# Side-chain preferences of a minibinder against a Kingella kingae serine hydrolase

The target is a serine hydrolase from Kingella kingae.

Target sequence: MWNDDDLTLLLLHDNNAPEAWVDAWTRGYPLVQRVGVSAMQSVNERLTAVQAAFATIASQNVVAVAHGMGANALLSWHYVESWTMHKRLRAAILLAPQKAACTSNELRVRFQCPTAVCAGCLDDSDWLSQQAPLWQARFFALSDAVNQQRQRDWQWGMQLMQEMVLR

Starting binder: MSLKALNPEKAEKARKILEELVRILKENGVSERNVKSRRFWFESIIEGKLSEVNVSVGFRALRRGFIYRKNPEFKRLLLEFERLLN

Modelled complex:
Amino acid sequence: MWNDDDLTLLLLHDNNAPEAWVDAWTRGYPLVQRVGVSAMQSVNERLTAVQAAFATIASQNVVAVAHGMGANALLSWHYVESWTMHKRLRAAILLAPQKAACTSNELRVRFQCPTAVCAGCLDDSDWLSQQAPLWQARFFALSDAVNQQRQRDWQWGMQLMQEMVLR
Amino acid sequence: MSLKALNPEKAEKARKILEELVRILKENGVSERNVKSRRFWFESIIEGKLSEVNVSVGFRALRRGFIYRKNPEFKRLLLEFERLLN
């Protein structure tokens, strides 16, 4: 009961585009909930997975860090959920949301919390730079050096999360 | 860059502190799943698997939590654990 204000890290990762930092962050933060989703799932299947994760998380304070189709899943979740569920989301980081898979509903999301959209040079960066403000998010173009960290531990992203929610 | 694993003497002390931290978490109603997540993080520190950034972020997250703020024994033990990392 009284641990419901602990800040939980929700890692939404893409089963079809695995990246090493996901395992590193699972080890590197003291309260992690992981959810893997796939482009082979329907929109509703990915949405249900995110809803189930929020139902399992006891805390009212969630920071979501979502990659690829995981980012698309978080967008779908945000679109359908009520204000009371949105309040639980204290911050979001969207790493490389997938342009081709975005639904019209996902494009219309307006985040109510500090939100970052991150993209390396191969991640539809031009489109995301234009789309991020429409989501009410800040766009971050990842340098090659920072982008390479995704193959290890993506420490830049961990520092960004700290600045957004743990100052 | 990962911090070094604790030497055996410090690792033994750290594990004793960890068991006390786990006891307090359980006494305060933290679920077994959430206790395991925190234990995994502390074990990863002892084994030298975490970077300086991970350790700093994790301690900041724990210091914001309810148990740290309301339980002086938990606070003292967490600070004692952190001192072993020097």

None of these binders has been made or assayed, and all structures and effects on binding are predictions.

## Helix 3 and neighbouring segments

The first round combines R to F at position 60 with R to V at position 69. Binder R60 hydrogen-bonds to target Q162, and binder R69 forms a salt bridge with target D5. Predicted affinity falls sharply, and the binder can no longer be placed reliably. Neither new side chain can make those polar interactions, though their separate costs are unknown.

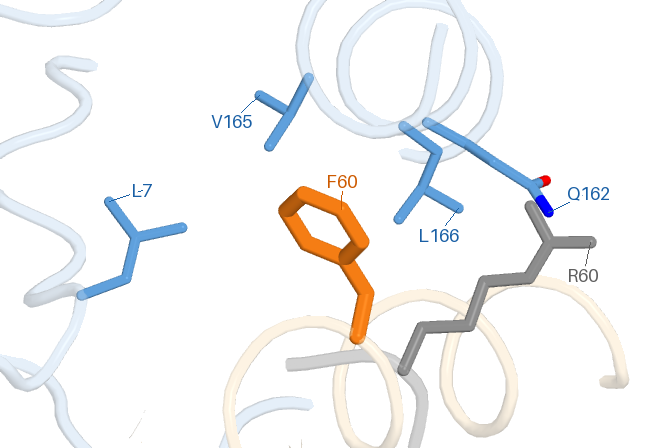
R to F at position 60 near target Q162, V165 and L166, with the old side chain gray, the new one orange and target residues blue. Each close-up shows one of several predicted models, with close polar atoms joined by dashes; some don't hold up in repeat predictions, and the text doesn't count them.

Round 2 changes G to I at position 65, a loop site that grazes target D5 and D6. The variant scores below the parent, still the starting design. Isoleucine only brushes D6, while binder L50, A61 and R64 lose contacts with target G28, L166 and V165, respectively. In this background, the branched side chain may disturb the seating of helix 3.

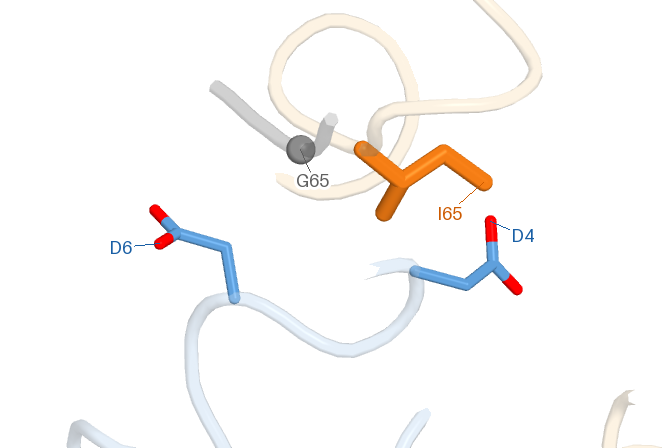
G to I at position 65, with target D4 and D6.

Round 3 pairs V to I at position 30 with R to M at position 33. Binder V30 rests against target N3, and R33 lightly touches target Q33 and T56. The modelled interface deteriorates. Neither replacement keeps a stable contact, and binder R64 and F66 lose their hold on the target's V165 backbone and W2. Either mutation could be responsible.

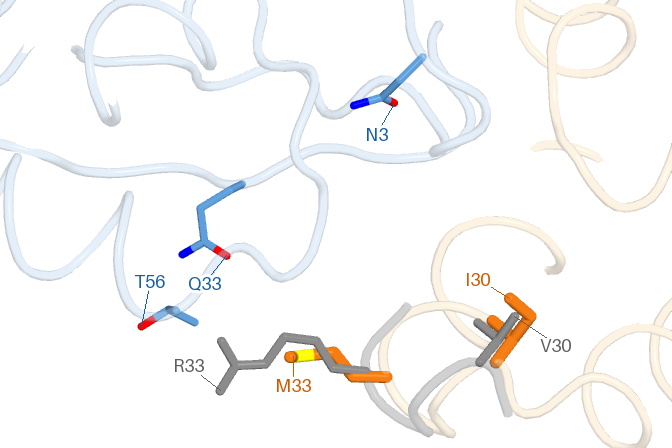
V to I at position 30 and R to M at position 33, with target N3, Q33 and T56.

Round 4 substitutes N to D at position 54, where the binder lies against target G28. This is expected to reduce affinity greatly, and no dependable binding arrangement emerges. Because the side chains are nearly the same shape, the likely cost is a negative charge held close to the target's backbone.

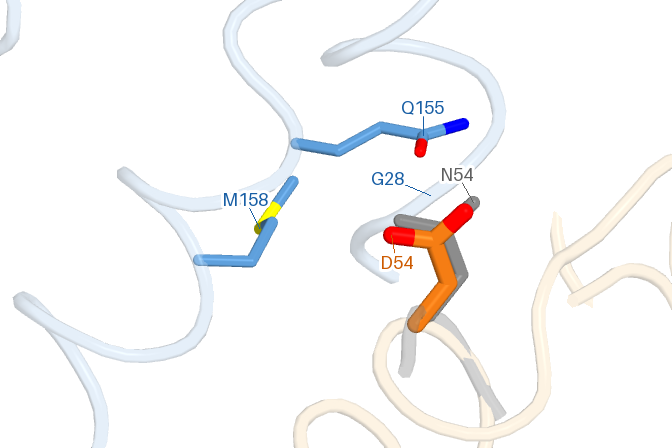
N to D at position 54, with target G28, Q155 and M158.

## The surface around target D6, P30 and L166

In round 5, the mutation is R to Y at position 38. The arginine forms a salt bridge with target D6, leans on P30 and L31, and makes a backbone hydrogen bond to P30. Predicted affinity rises, and this variant becomes the parent. Tyrosine hydrogen-bonds to D6 and retains the other contacts, although binder F66 loses its backbone bond to target D5. The ring probably suits the nonpolar proline and leucine while its hydroxyl satisfies the aspartate.

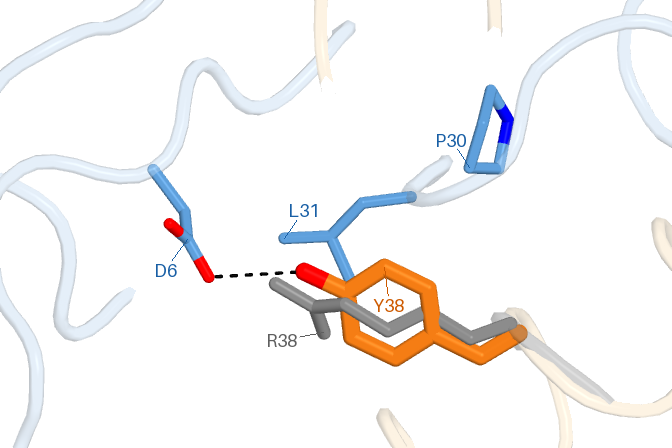
R to Y at position 38, with target D6, P30 and L31.

Round 6 makes the change R to L at position 64. This arginine lies along target L166 and hydrogen-bonds to the V165 backbone. The design scores far below the parent. Leucine still meets L166, but its side chain cannot donate a hydrogen bond. The binder shifts, bringing its F66 against target D4 and detaching its S37 from target P30, L31 and V32. The arginine may help hold this edge in register.

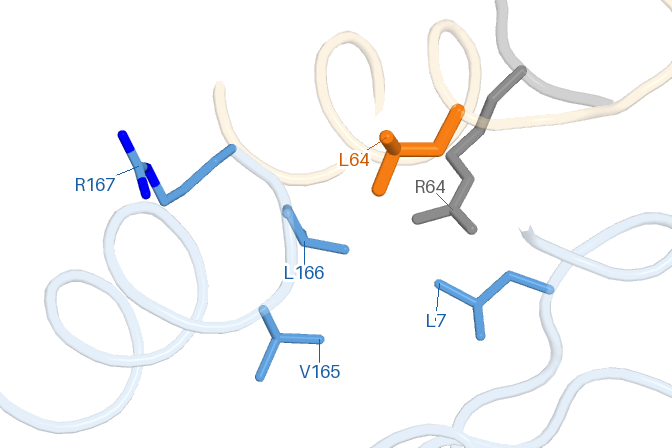
R to L at position 64, with target V165, L166 and R167.

Round 7 exchanges L to I at position 62, which contacts target P30. Predicted affinity is essentially unchanged, and the parent is retained. Isoleucine also reaches P30, suggesting that either aliphatic shape serves.

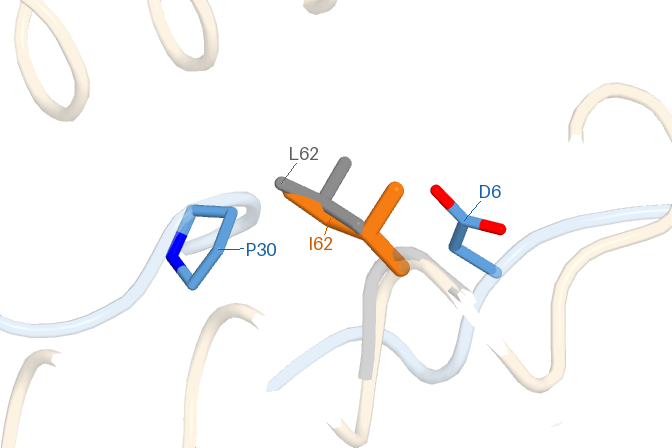
L to I at position 62, with target D6 and P30.

Round 8 introduces N to E at position 28 and R to V at position 33. Binder N28 has no lasting target contact, whereas R33 now lies against target Q33. The modelled interface deteriorates severely, leaving the binder's placement uncertain. Valine may be too short to reach Q33 and is a poor helix former, but the added negative charge could also contribute.

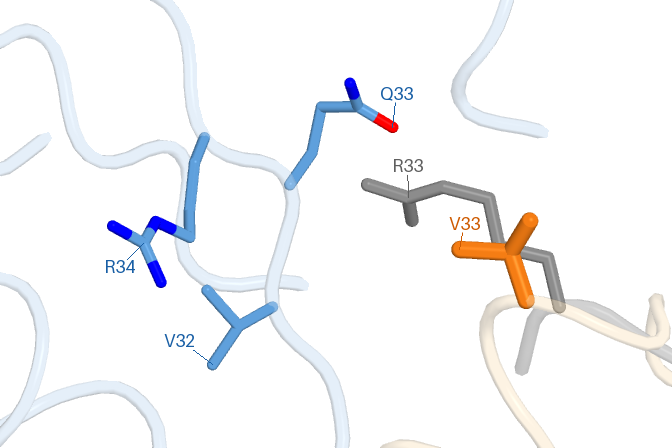
R to V at position 33, with target V32, Q33 and R34.

Round 9 changes G to L at position 29, a loop residue in faint contact with target W2. The mutation is expected to reduce affinity. Leucine finds no consistent partner, and the contacts explain little; the loop may need glycine's backbone freedom.

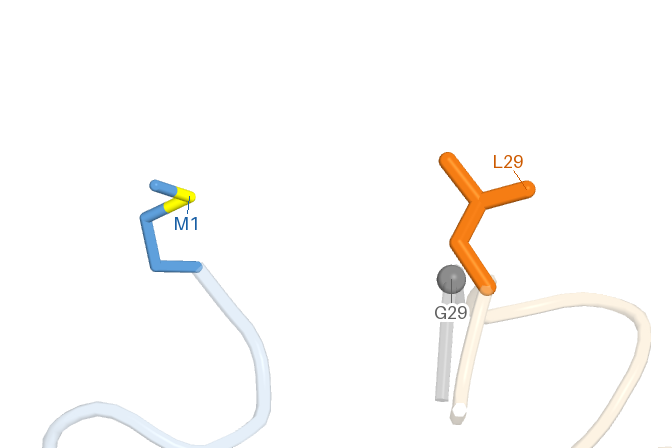
G to L at position 29, with target M1.

## Helix 2 along target R27 to L31

Round 10 joins Y to F at position 38 with S to L at position 44. Binder Y38 hydrogen-bonds to target D6 and the P30 backbone and covers P30 and L31, while S44 touches target R27. Predicted affinity falls steeply, with no trustworthy model of the complex. Phenylalanine lacks the hydroxyl that serves D6, and leucine may crowd R27, but these effects cannot be separated.

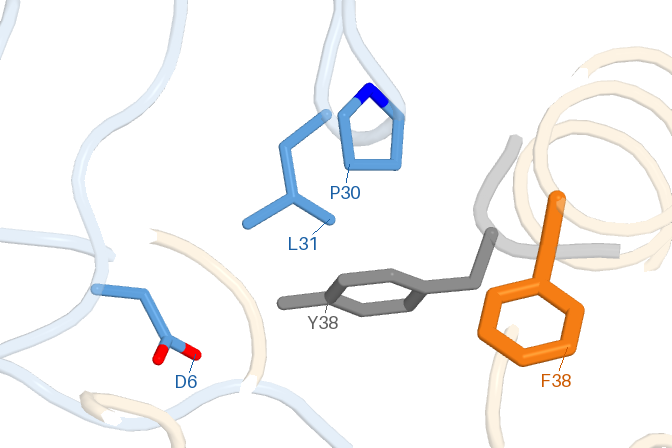
Y to F at position 38, with target D6, P30 and L31.

Round 11 tries S to N at position 44 alone, again replacing the serine beside target R27. The modelled interface improves, and the mutation is carried forward. Asparagine hydrogen-bonds to the R27 backbone, probably because its amide reaches farther than the serine hydroxyl. Binder F66 regains its bond to target D5. Binder S37 loses its contacts with target P30, L31 and V32, so these appear dispensable here.

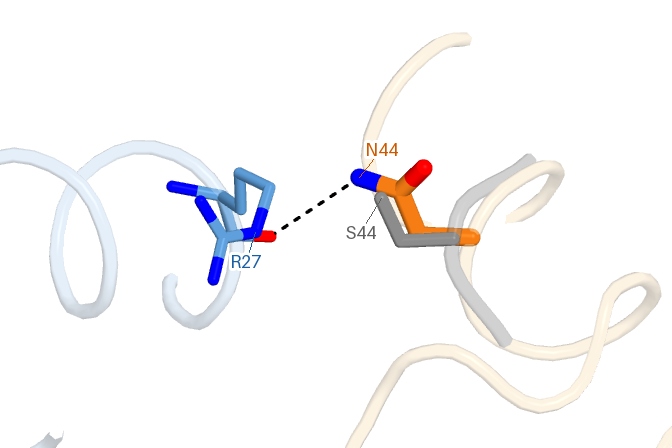
S to N at position 44, with target R27.

Round 12 combines R to Q at position 33 with W to F at position 41. In this parent, R33 hydrogen-bonds to target Q33, and W41 covers target G28, Y29 and P30 while bonding to the G28 backbone. The pair scores far below the parent. Glutamine preserves the Q33 bond, whereas phenylalanine keeps the packing but loses the G28 bond. The S37 contacts return, and the F66 bond to D5 disappears. The missing indole NH is a plausible cause, although no variant isolates it.

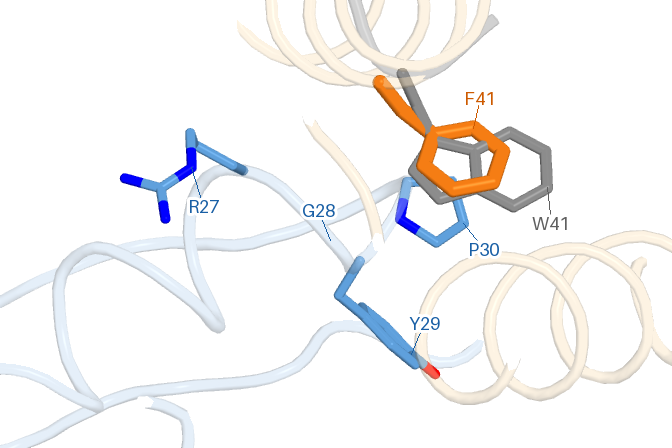
W to F at position 41, with target R27, G28, Y29 and P30.

## Helix 3 and the outlying loops

Round 13 changes G to W at position 58, where helix 3 just skims target P30. A large reduction in affinity is expected. Tryptophan presses against P30, as does binder S37, and binder S56 bonds to target Q162. However, binder R33 and N44 lose their hydrogen bonds, and L50 leaves target G28. The bulky ring probably wedges apart surfaces that glycine lets approach closely.

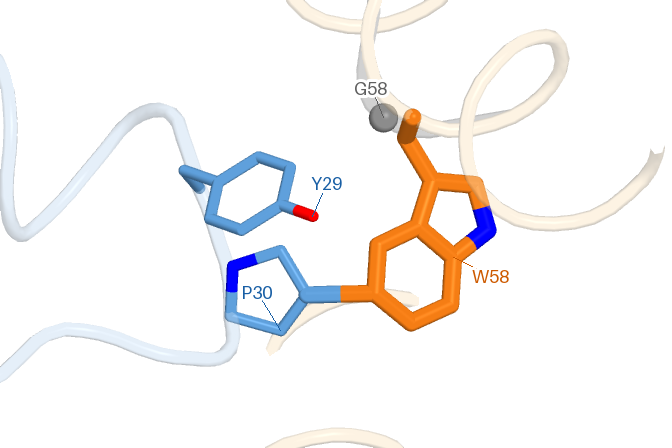
G to W at position 58, with target Y29 and P30.

Round 14 pairs V to I at position 53 with G to I at position 65. Binder V53 currently contacts target M158 and Q159, and G65 lies at the margin of target D5 and D6. The variant scores above the parent and replaces it. I53 also reaches Q155, and I65 now settles against D6, suggesting a fuller fit. Since I65 alone was unfavorable in round 2, its effect may depend on the background, or I53 may outweigh it.

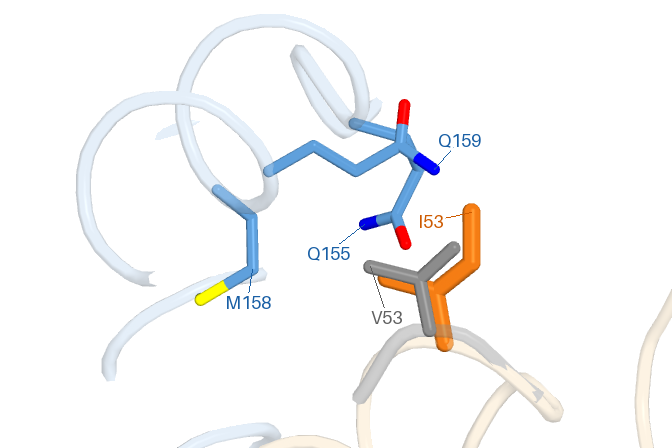
V to I at position 53, with target Q155, M158 and Q159.

Round 15 substitutes S to F at position 2, which makes no persistent target contact. The design scores level with the parent, and the mutation is not kept. Phenylalanine likewise stays clear of the target. The contacts of binder L50 with target G28 and binder R69 with target D5 lapse, for no evident reason.

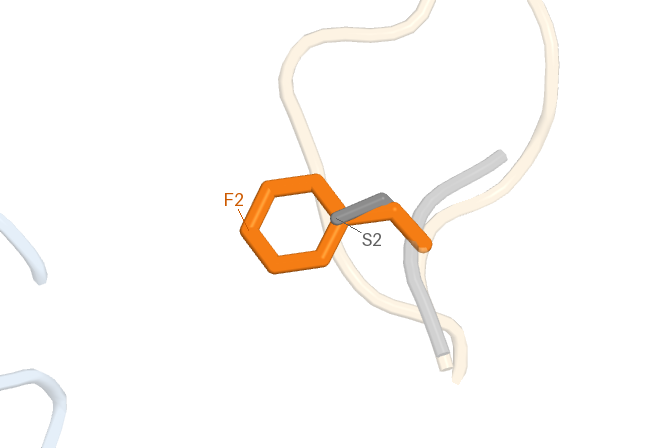
S to F at position 2, with no target residue near enough to draw.

## The interface as a whole

The best design comes from round 14. It carries Y38, N44, I53 and I65, and its confidently modelled interface scores far above that of the starting binder.

Final binder: MSLKALNPEKAEKARKILEELVRILKENGVSERNVKSYRFWFENIIEGKLSEINVSVGFRALRRIFIYRKNPEFKRLLLEFERLLN

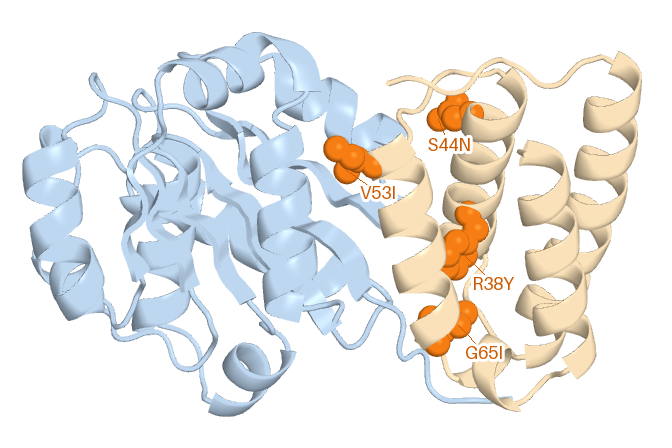
The final complex, with the target pale blue, the binder pale orange and the side chains that differ from the start as orange spheres.

The predictions favor covering the target's R27 to L31 stretch with side chains that combine packing and hydrogen bonding. On the binder, this means tyrosine at 38 for target P30, L31 and D6, tryptophan at 41 for G28 to P30, and asparagine at 44 for the R27 backbone. Binder I53, V57 and A61 provide aliphatic surface against target Y29 and the stretch from Q155 to L166, while position 62 accepts leucine or isoleucine.

Around this centre, the models favor keeping binder R64 beside target L166. Binder R33, R60 and R69 pair with target Q33, Q162 and D5, although they were only changed in double mutants. Isoleucine at 65 is supported only alongside the other retained mutations. The predictions argue against a negative charge at 54, bulk at 58, leucine at 29 or 64, and exchanging the interface's hydrogen-bond donors for purely hydrophobic side chains.